Review of a minibinder against an RNA-binding S4 domain-containing protein

The target was an RNA-binding S4 domain-containing protein from the Terrabacteria group, possibly a single domain of it.

Target sequence: MKLDQFLKWQGLVGTGGEAKQRIQRGDVTVNGAIETRRGRQLAPGDAVAIDGREVLMLSPRRERGGHGGPTP

Starting binder sequence: QSARERNRRIVEDFRSFIRQDIRQVAAQGNFARARLLRAKRGEYLRIVRSVLEEFARRGISDEDAIEEAIFDRFVDAQQ

Predicted structure:
Amino acid sequence: MKLDQFLKWQGLVGTGGEAKQRIQRGDVTVNGAIETRRGRQLAPGDAVAIDGREVLMLSPRRERGGHGGPTP
Amino acid sequence: QSARERNRRIVEDFRSFIRQDIRQVAAQGNFARARLLRAKRGEYLRIVRSVLEEFARRGISDEDAIEEAIFDRFVDAQQ
């Protein structure tokens, strides 16, 4: 998930335009470092912070070790 | 892994993702968003299945493309 999509999904910004502006002006950190690229791909476990709130990037896939669950 | 098995896994992965996302949001005190996610969980899972069905008809099996399409629709559905 891209950083701008993540902010919108979490309800931390209202629009993609707001996400872009907040990111590019340095309001957002990823793992404690300012990130200005709105299209940064987030990895599972990345900590995204804005406005003193920190939210972890969760991922539905692959990081799960690919154990695949039961073979059908 | 068959396309049907992969799609079943993707549905279960997103069900788990939504559940974990609700836990994180509630743990941070954002109870309004946690309530919204609980109320709309069925809608989000229907979106997952709808994207999987569409991409299967188009012959698209790229999981990165599928995931991106699902998240785009999730974000759109929050409006």

Nothing here was measured; every structure and every effect on binding was computed.

Trial 1. With R33->N, F71->K and F74->M, the binder was predicted to be looser than its parent, the best design so far, and could not be placed reliably. In the parent, R33 had hydrogen-bonded to the backbone of target W9 and Q10, F71 had rested against target M1 and P60, and F74 against target W9. Shorter reach at 33 or a charge at 71 could have been responsible. The starting design remained the parent.

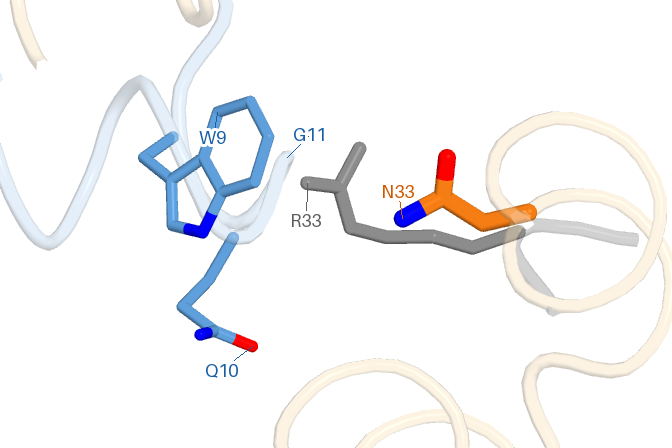
R33->N overlaid on the parent's pose, with the old side chain gray, the new one orange, and target W9, Q10 and G11 blue. These views use one predicted model apiece and draw its polar contacts as dashes; only those that persist from model to model count as bonds in the text.

Trial 2. The predicted effect of E53->S, F55->Y and Q78->M on binding was neutral, and they were not kept. Binder positions 53 and 55 made no lasting target contact before or after. Methionine at 78 gave up a hydrogen bond to the target K8 backbone but lay against target K8 and W9, perhaps an even trade.

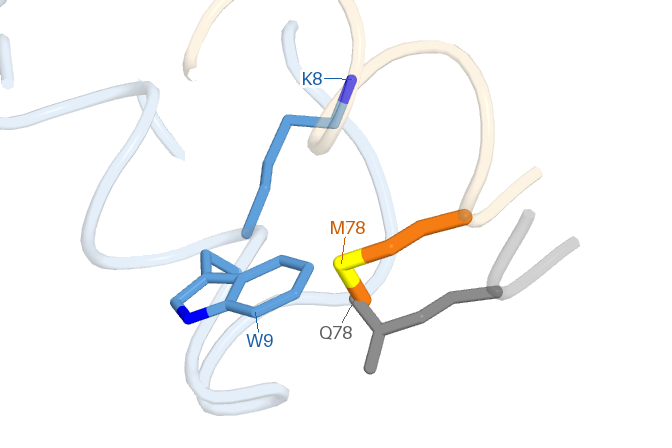
Q78->M beside target K8 and W9.

Trial 3. E5->D, F17->R and D64->H were evaluated. This binder was predicted to bind more weakly, had no dependable pose and was dropped. Binder F17 had sat among target W9, L58 and P60, a nonpolar patch probably ill suited to arginine. Binder D64 had formed a salt bridge with target R61, which histidine could not supply, while E5 had no steady partner.

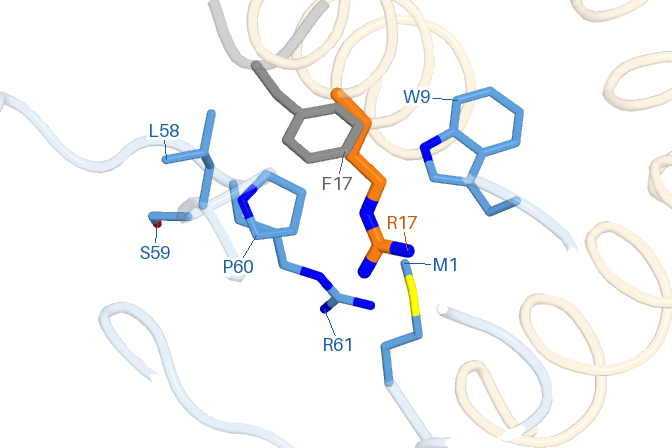
F17->R among target W9, L58 and P60.

Trial 4. After D13->L and F17->Y, modelled binding remained comparable, and the parent stood. Leucine at 13 lost a salt bridge to target R64 but stayed against target P60 and reached R61. Tyrosine at 17 retained the ring's contacts, adding target S59 and a hydrogen bond to target W9. The patch apparently accepted either aromatic ring.

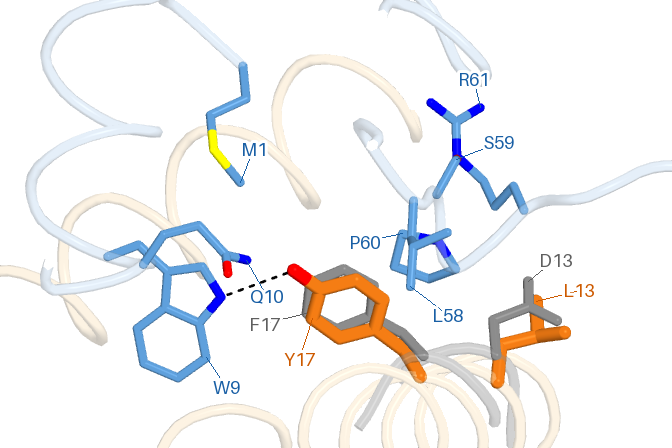
F17->Y and D13->L with target W9, L58, S59, P60 and R61.

Trial 5. With Q24->I and E68->W, predicted binding went down, leaving the pose uncertain and the parent unchanged. Binder Q24 had lain along target V55 and L56 and hydrogen-bonded to the L56 backbone, which an isoleucine side chain cannot do. Binder E68 had only grazed target K2 and Q5, polar neighbours that may have offered a bulky indole little.

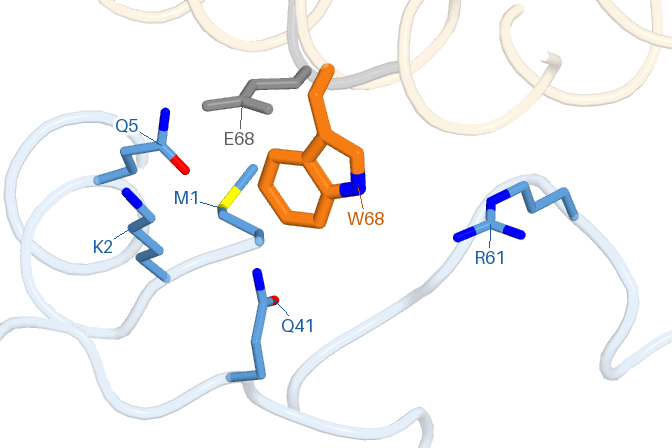
E68->W overlaid on the parent's pose near target K2, Q5 and Q41.

Trial 6. The F17->L, D21->L and R33->M variant was expected to bind less tightly than the parent; it found no clear placement and was discarded. It removed the ring beside target W9, along with the hydrogen bonds from binder D21 and R33 to target W9 and Q10. Aliphatic side chains seemed poor substitutes, though no single change was isolated.

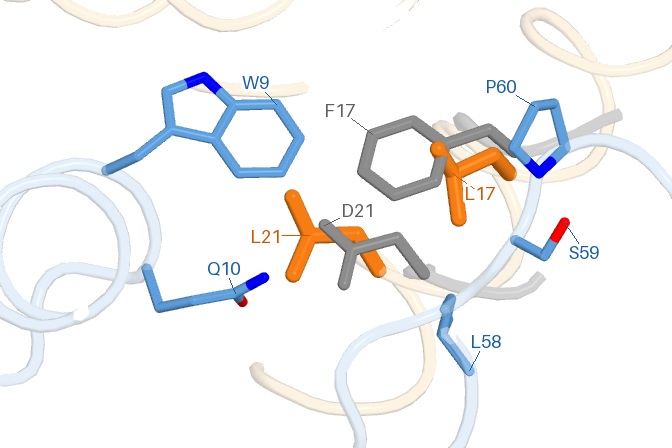
F17->L and D21->L with target W9, Q10, L58 and P60.

Trial 7. Q28->F and F74->V gave a binder predicted to be looser, with an unresolved pose, and were not retained. Phenylalanine could not reproduce the hydrogen bond from binder Q28 to the target E54 backbone. Valine at 74, short and unfavourable in helices, may also have fallen short of target W9.

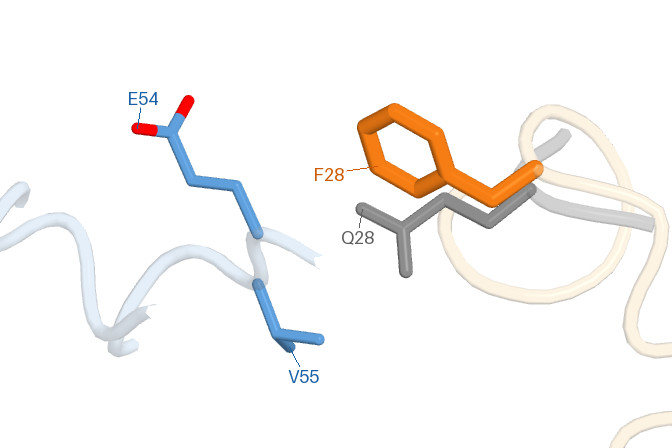
Q28->F overlaid on the parent's pose beside target E54 and V55.

Trial 8. The computed effect of Q1->H, E5->K and R33->L on binding was negative; no reliable complex emerged, and the parent stayed. Of the three binder residues, only R33 had steadily touched the target. The likeliest cause was therefore leucine's inability to hydrogen-bond to the backbone of target W9 and Q10.

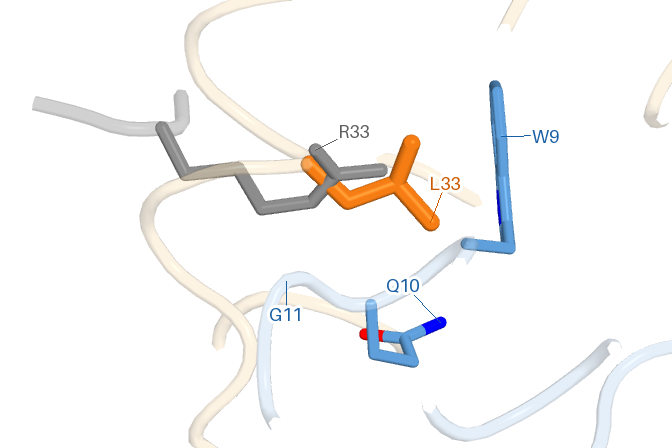
R33->L overlaid on the parent's pose near target W9, Q10 and G11.

Trial 9. R9->L, D21->L and E63->G were evaluated. This binder was predicted to bind more weakly, lacked a settled pose and was set aside. Binder R9 had been near the like charge of target R64, and binder E63 had merely brushed target R61. As in trial 6, leucine at 21 could not hydrogen-bond to target W9 and Q10, although glycine may also have destabilised the third helix.

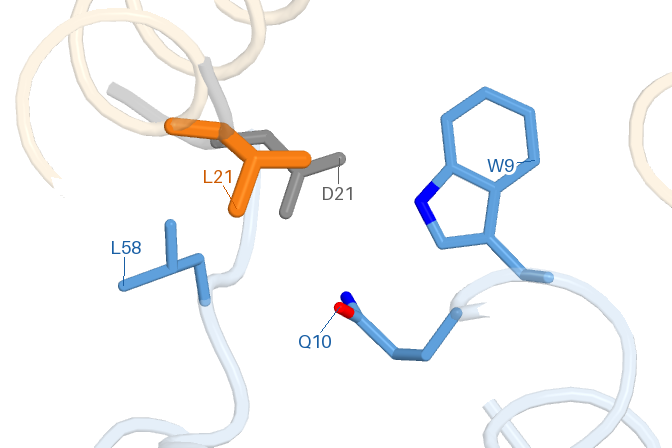
D21->L overlaid on the parent's pose near target W9, Q10 and L58.

Trial 10. After F14->I, F17->N and Y44->F, predicted binding deteriorated and the pose became doubtful, so none was kept. Binder F14 had contacted target P60, Y44 had contacted target W9, and F17 had spanned both. Putting a small amide in place of that spanning ring was a plausible cause.

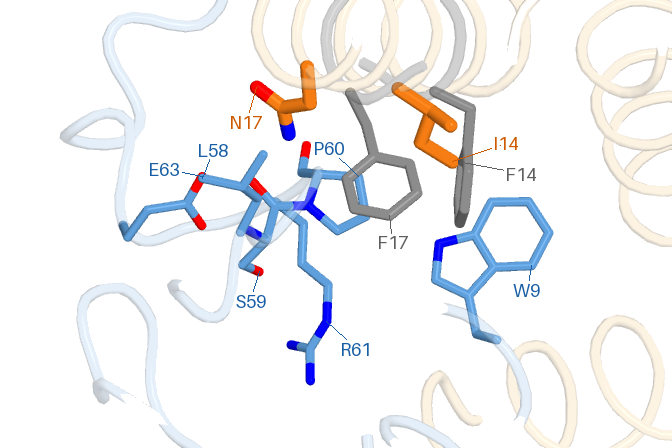
F17->N and F14->I overlaid on the parent's pose near target W9, L58 and P60.

Trial 11. With S16->R, D21->N and E63->R, predicted binding went up greatly, and this design became the parent. Arginine at 16 hydrogen-bonded to the target P60 backbone, where serine had made no stable contact. Asparagine at 21 kept the hydrogen bonds to target W9 and Q10 and also settled against W9 and L58, perhaps because a neutral amide is easier to bury than a carboxylate. Binder R63 lay against target R61 despite their like charges. Elsewhere, binder Q24 gained a hydrogen bond to target Q10, and binder R33 one to the target K8 backbone. No single change could be credited.

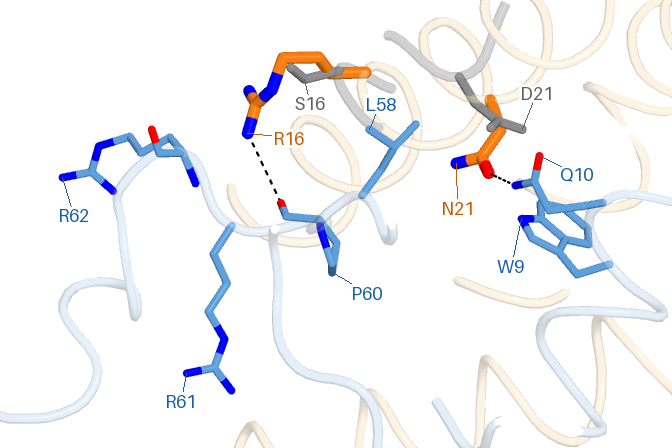
D21->N and S16->R with target W9, Q10, L58 and P60.

Trial 12. By prediction, the R16->M and Q20->D variant may well have bound as tightly as the parent, which was retained. Methionine at 16 exchanged the hydrogen bond to target P60 for contact with target R62, and binder position 20 stayed marginal near target L58. Other contacts came and went, so the bond to P60 appeared replaceable.

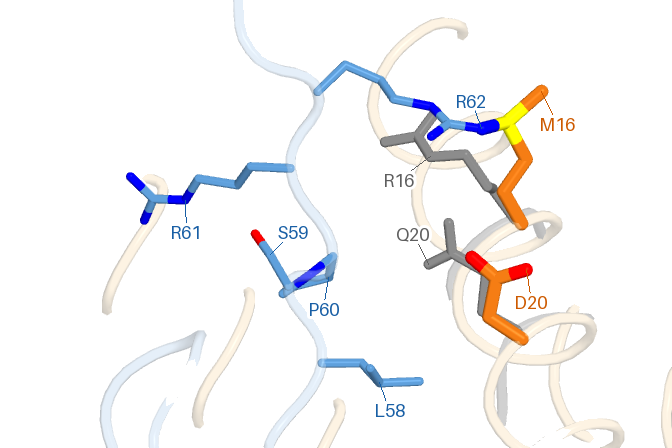
R16->M and Q20->D along target L58 to R62.

Trial 13. F17->Y and N21->Q gave a binder predicted to be about as tight as the parent, and were not adopted. Tyrosine again added a hydrogen bond to target W9. Glutamine at 21 lost its bond to that residue and its contact with target L58, but still touched W9 and bonded to target Q10. Binder R33 released the target K8 backbone. Gains and losses may have cancelled.

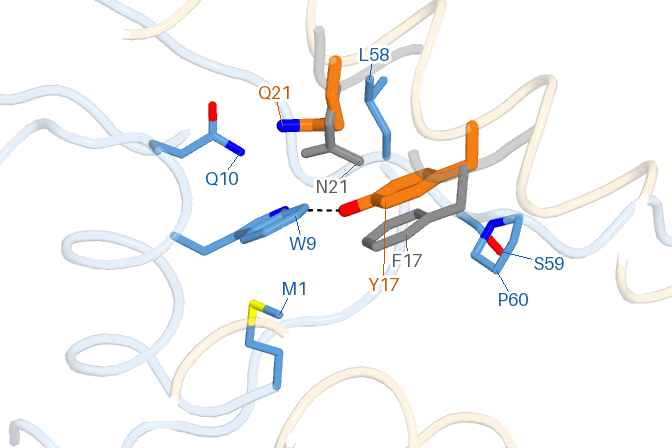
F17->Y and N21->Q with target W9, Q10, L58 and P60.

Trial 14. The predicted effect of R33->Q and F74->L on binding was positive, and both passed into the new parent. Glutamine at 33 lost the hydrogen bond to the target K8 backbone, but kept the one to the target W9 backbone and lay against target Q10 and G11. Leucine at 74 still met target W9, so a ring seemed unnecessary there. Binder N30 gained a bond to the target G11 backbone, while binder N21 lost contact with target L58 and binder Q78 its bond to target K8. These mixed shifts did not clearly explain the gain.

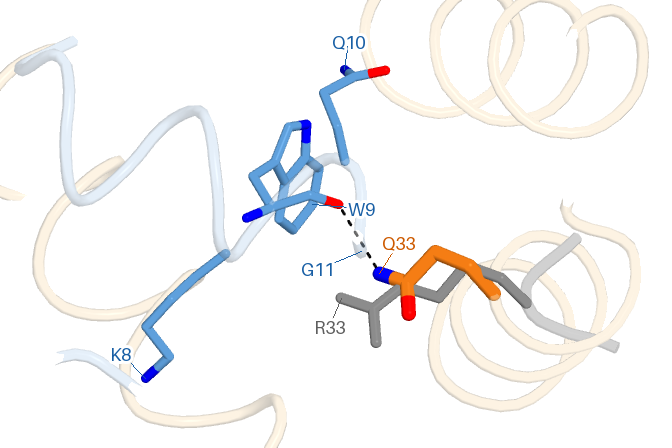
R33->Q beside target K8, W9, Q10 and G11.

Trial 15. R9->E and F71->M were evaluated. This binder was predicted to bind far more weakly and was dropped. Glutamate at 9 removed a like charge near target R62 but found no steady partner. Methionine at 71 kept target M1 and lost P60; binder E67 also left target P60, and binder V75 left target K8. The ring may have been seating the third helix.

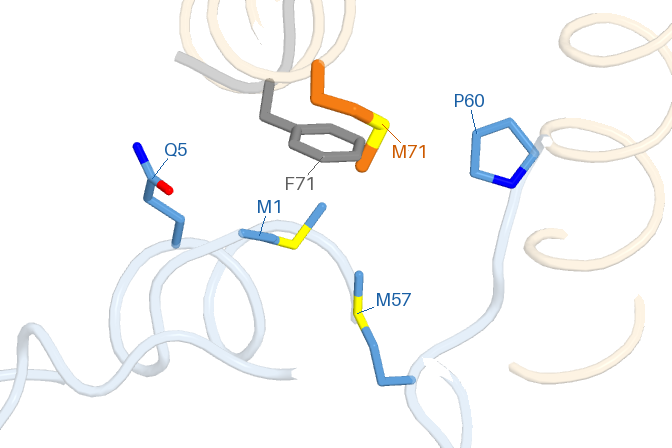
F71->M with target M1, Q5, M57 and P60.

Trial 16. After Q1->P, Q28->V and F71->M, modelled binding deteriorated sharply, and the parent stood. Binder position 1 had no lasting contact in either form. Valine at 28 still touched target V55 but forfeited the hydrogen bond to the target E54 backbone, and methionine at 71 again lost target P60. Either loss could have contributed.

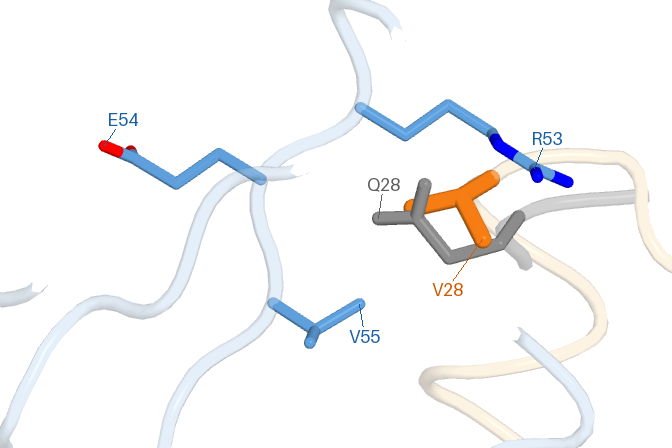
Q28->V beside target R53, E54 and V55.

Trial 17. With N7->L, Y44->L and F71->M, predicted binding went down steeply, and none was kept. Binder position 7 stayed off the interface, and leucine at 44 still met target W9. Methionine at 71 held neither target M1 nor P60, and binder Q28 lost its bond to target E54. F71->M was common to all three large losses, making it the likely cause, though it was never tried alone.

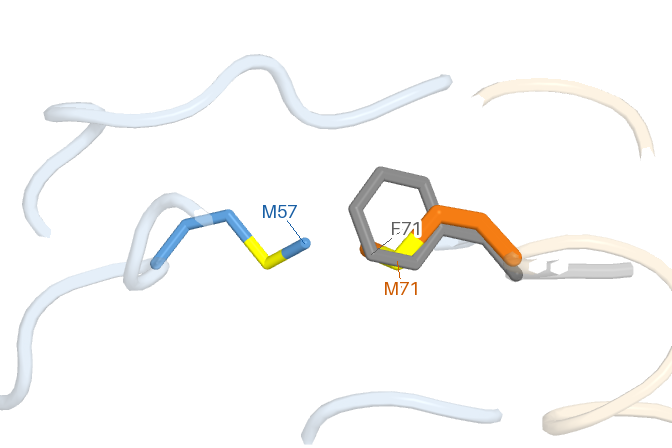
F71->M near target M57, with the parent overlaid on the new pose.

The best design came from trial 14. It carried S16->R, D21->N, R33->Q, E63->R and F74->L, had a confidently modelled interface, and was predicted to bind far better than the start.

Final binder sequence: QSARERNRRIVEDFRRFIRQNIRQVAAQGNFAQARLLRAKRGEYLRIVRSVLEEFARRGISDRDAIEEAIFDRLVDAQQ

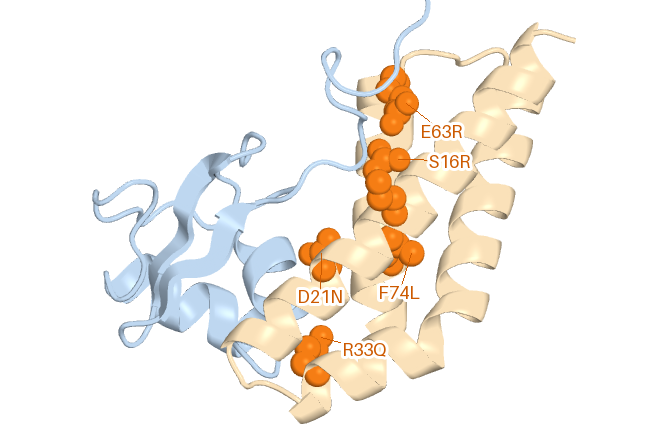
The final complex, with the target pale blue, the binder pale orange and side chains that differ from the start as orange spheres.

The predictions favoured nonpolar cover for target W9 and P60. That meant an aromatic ring, F or Y, at binder position 17 to span both, and phenylalanine at 71 against target M1 and P60. Binder L37, Y44 and L74 completed the surroundings of W9, and binder F14 adjoined P60.

Around this core they favoured hydrogen-bonding amides on the binder: N or Q at 21 and Q at 33 facing target W9 and Q10, and Q24 and Q28 along the backbone of the target strand. Binder D13, D64 and E67 formed salt bridges with target arginines, while positions 13, 16 and 78 tolerated nonpolar replacements. Bearing in mind that every change was tried alongside others, the predictions argued against methionine or lysine at 71, a nonaromatic residue at 17, and nonpolar side chains at 21, 24, 28 or 33.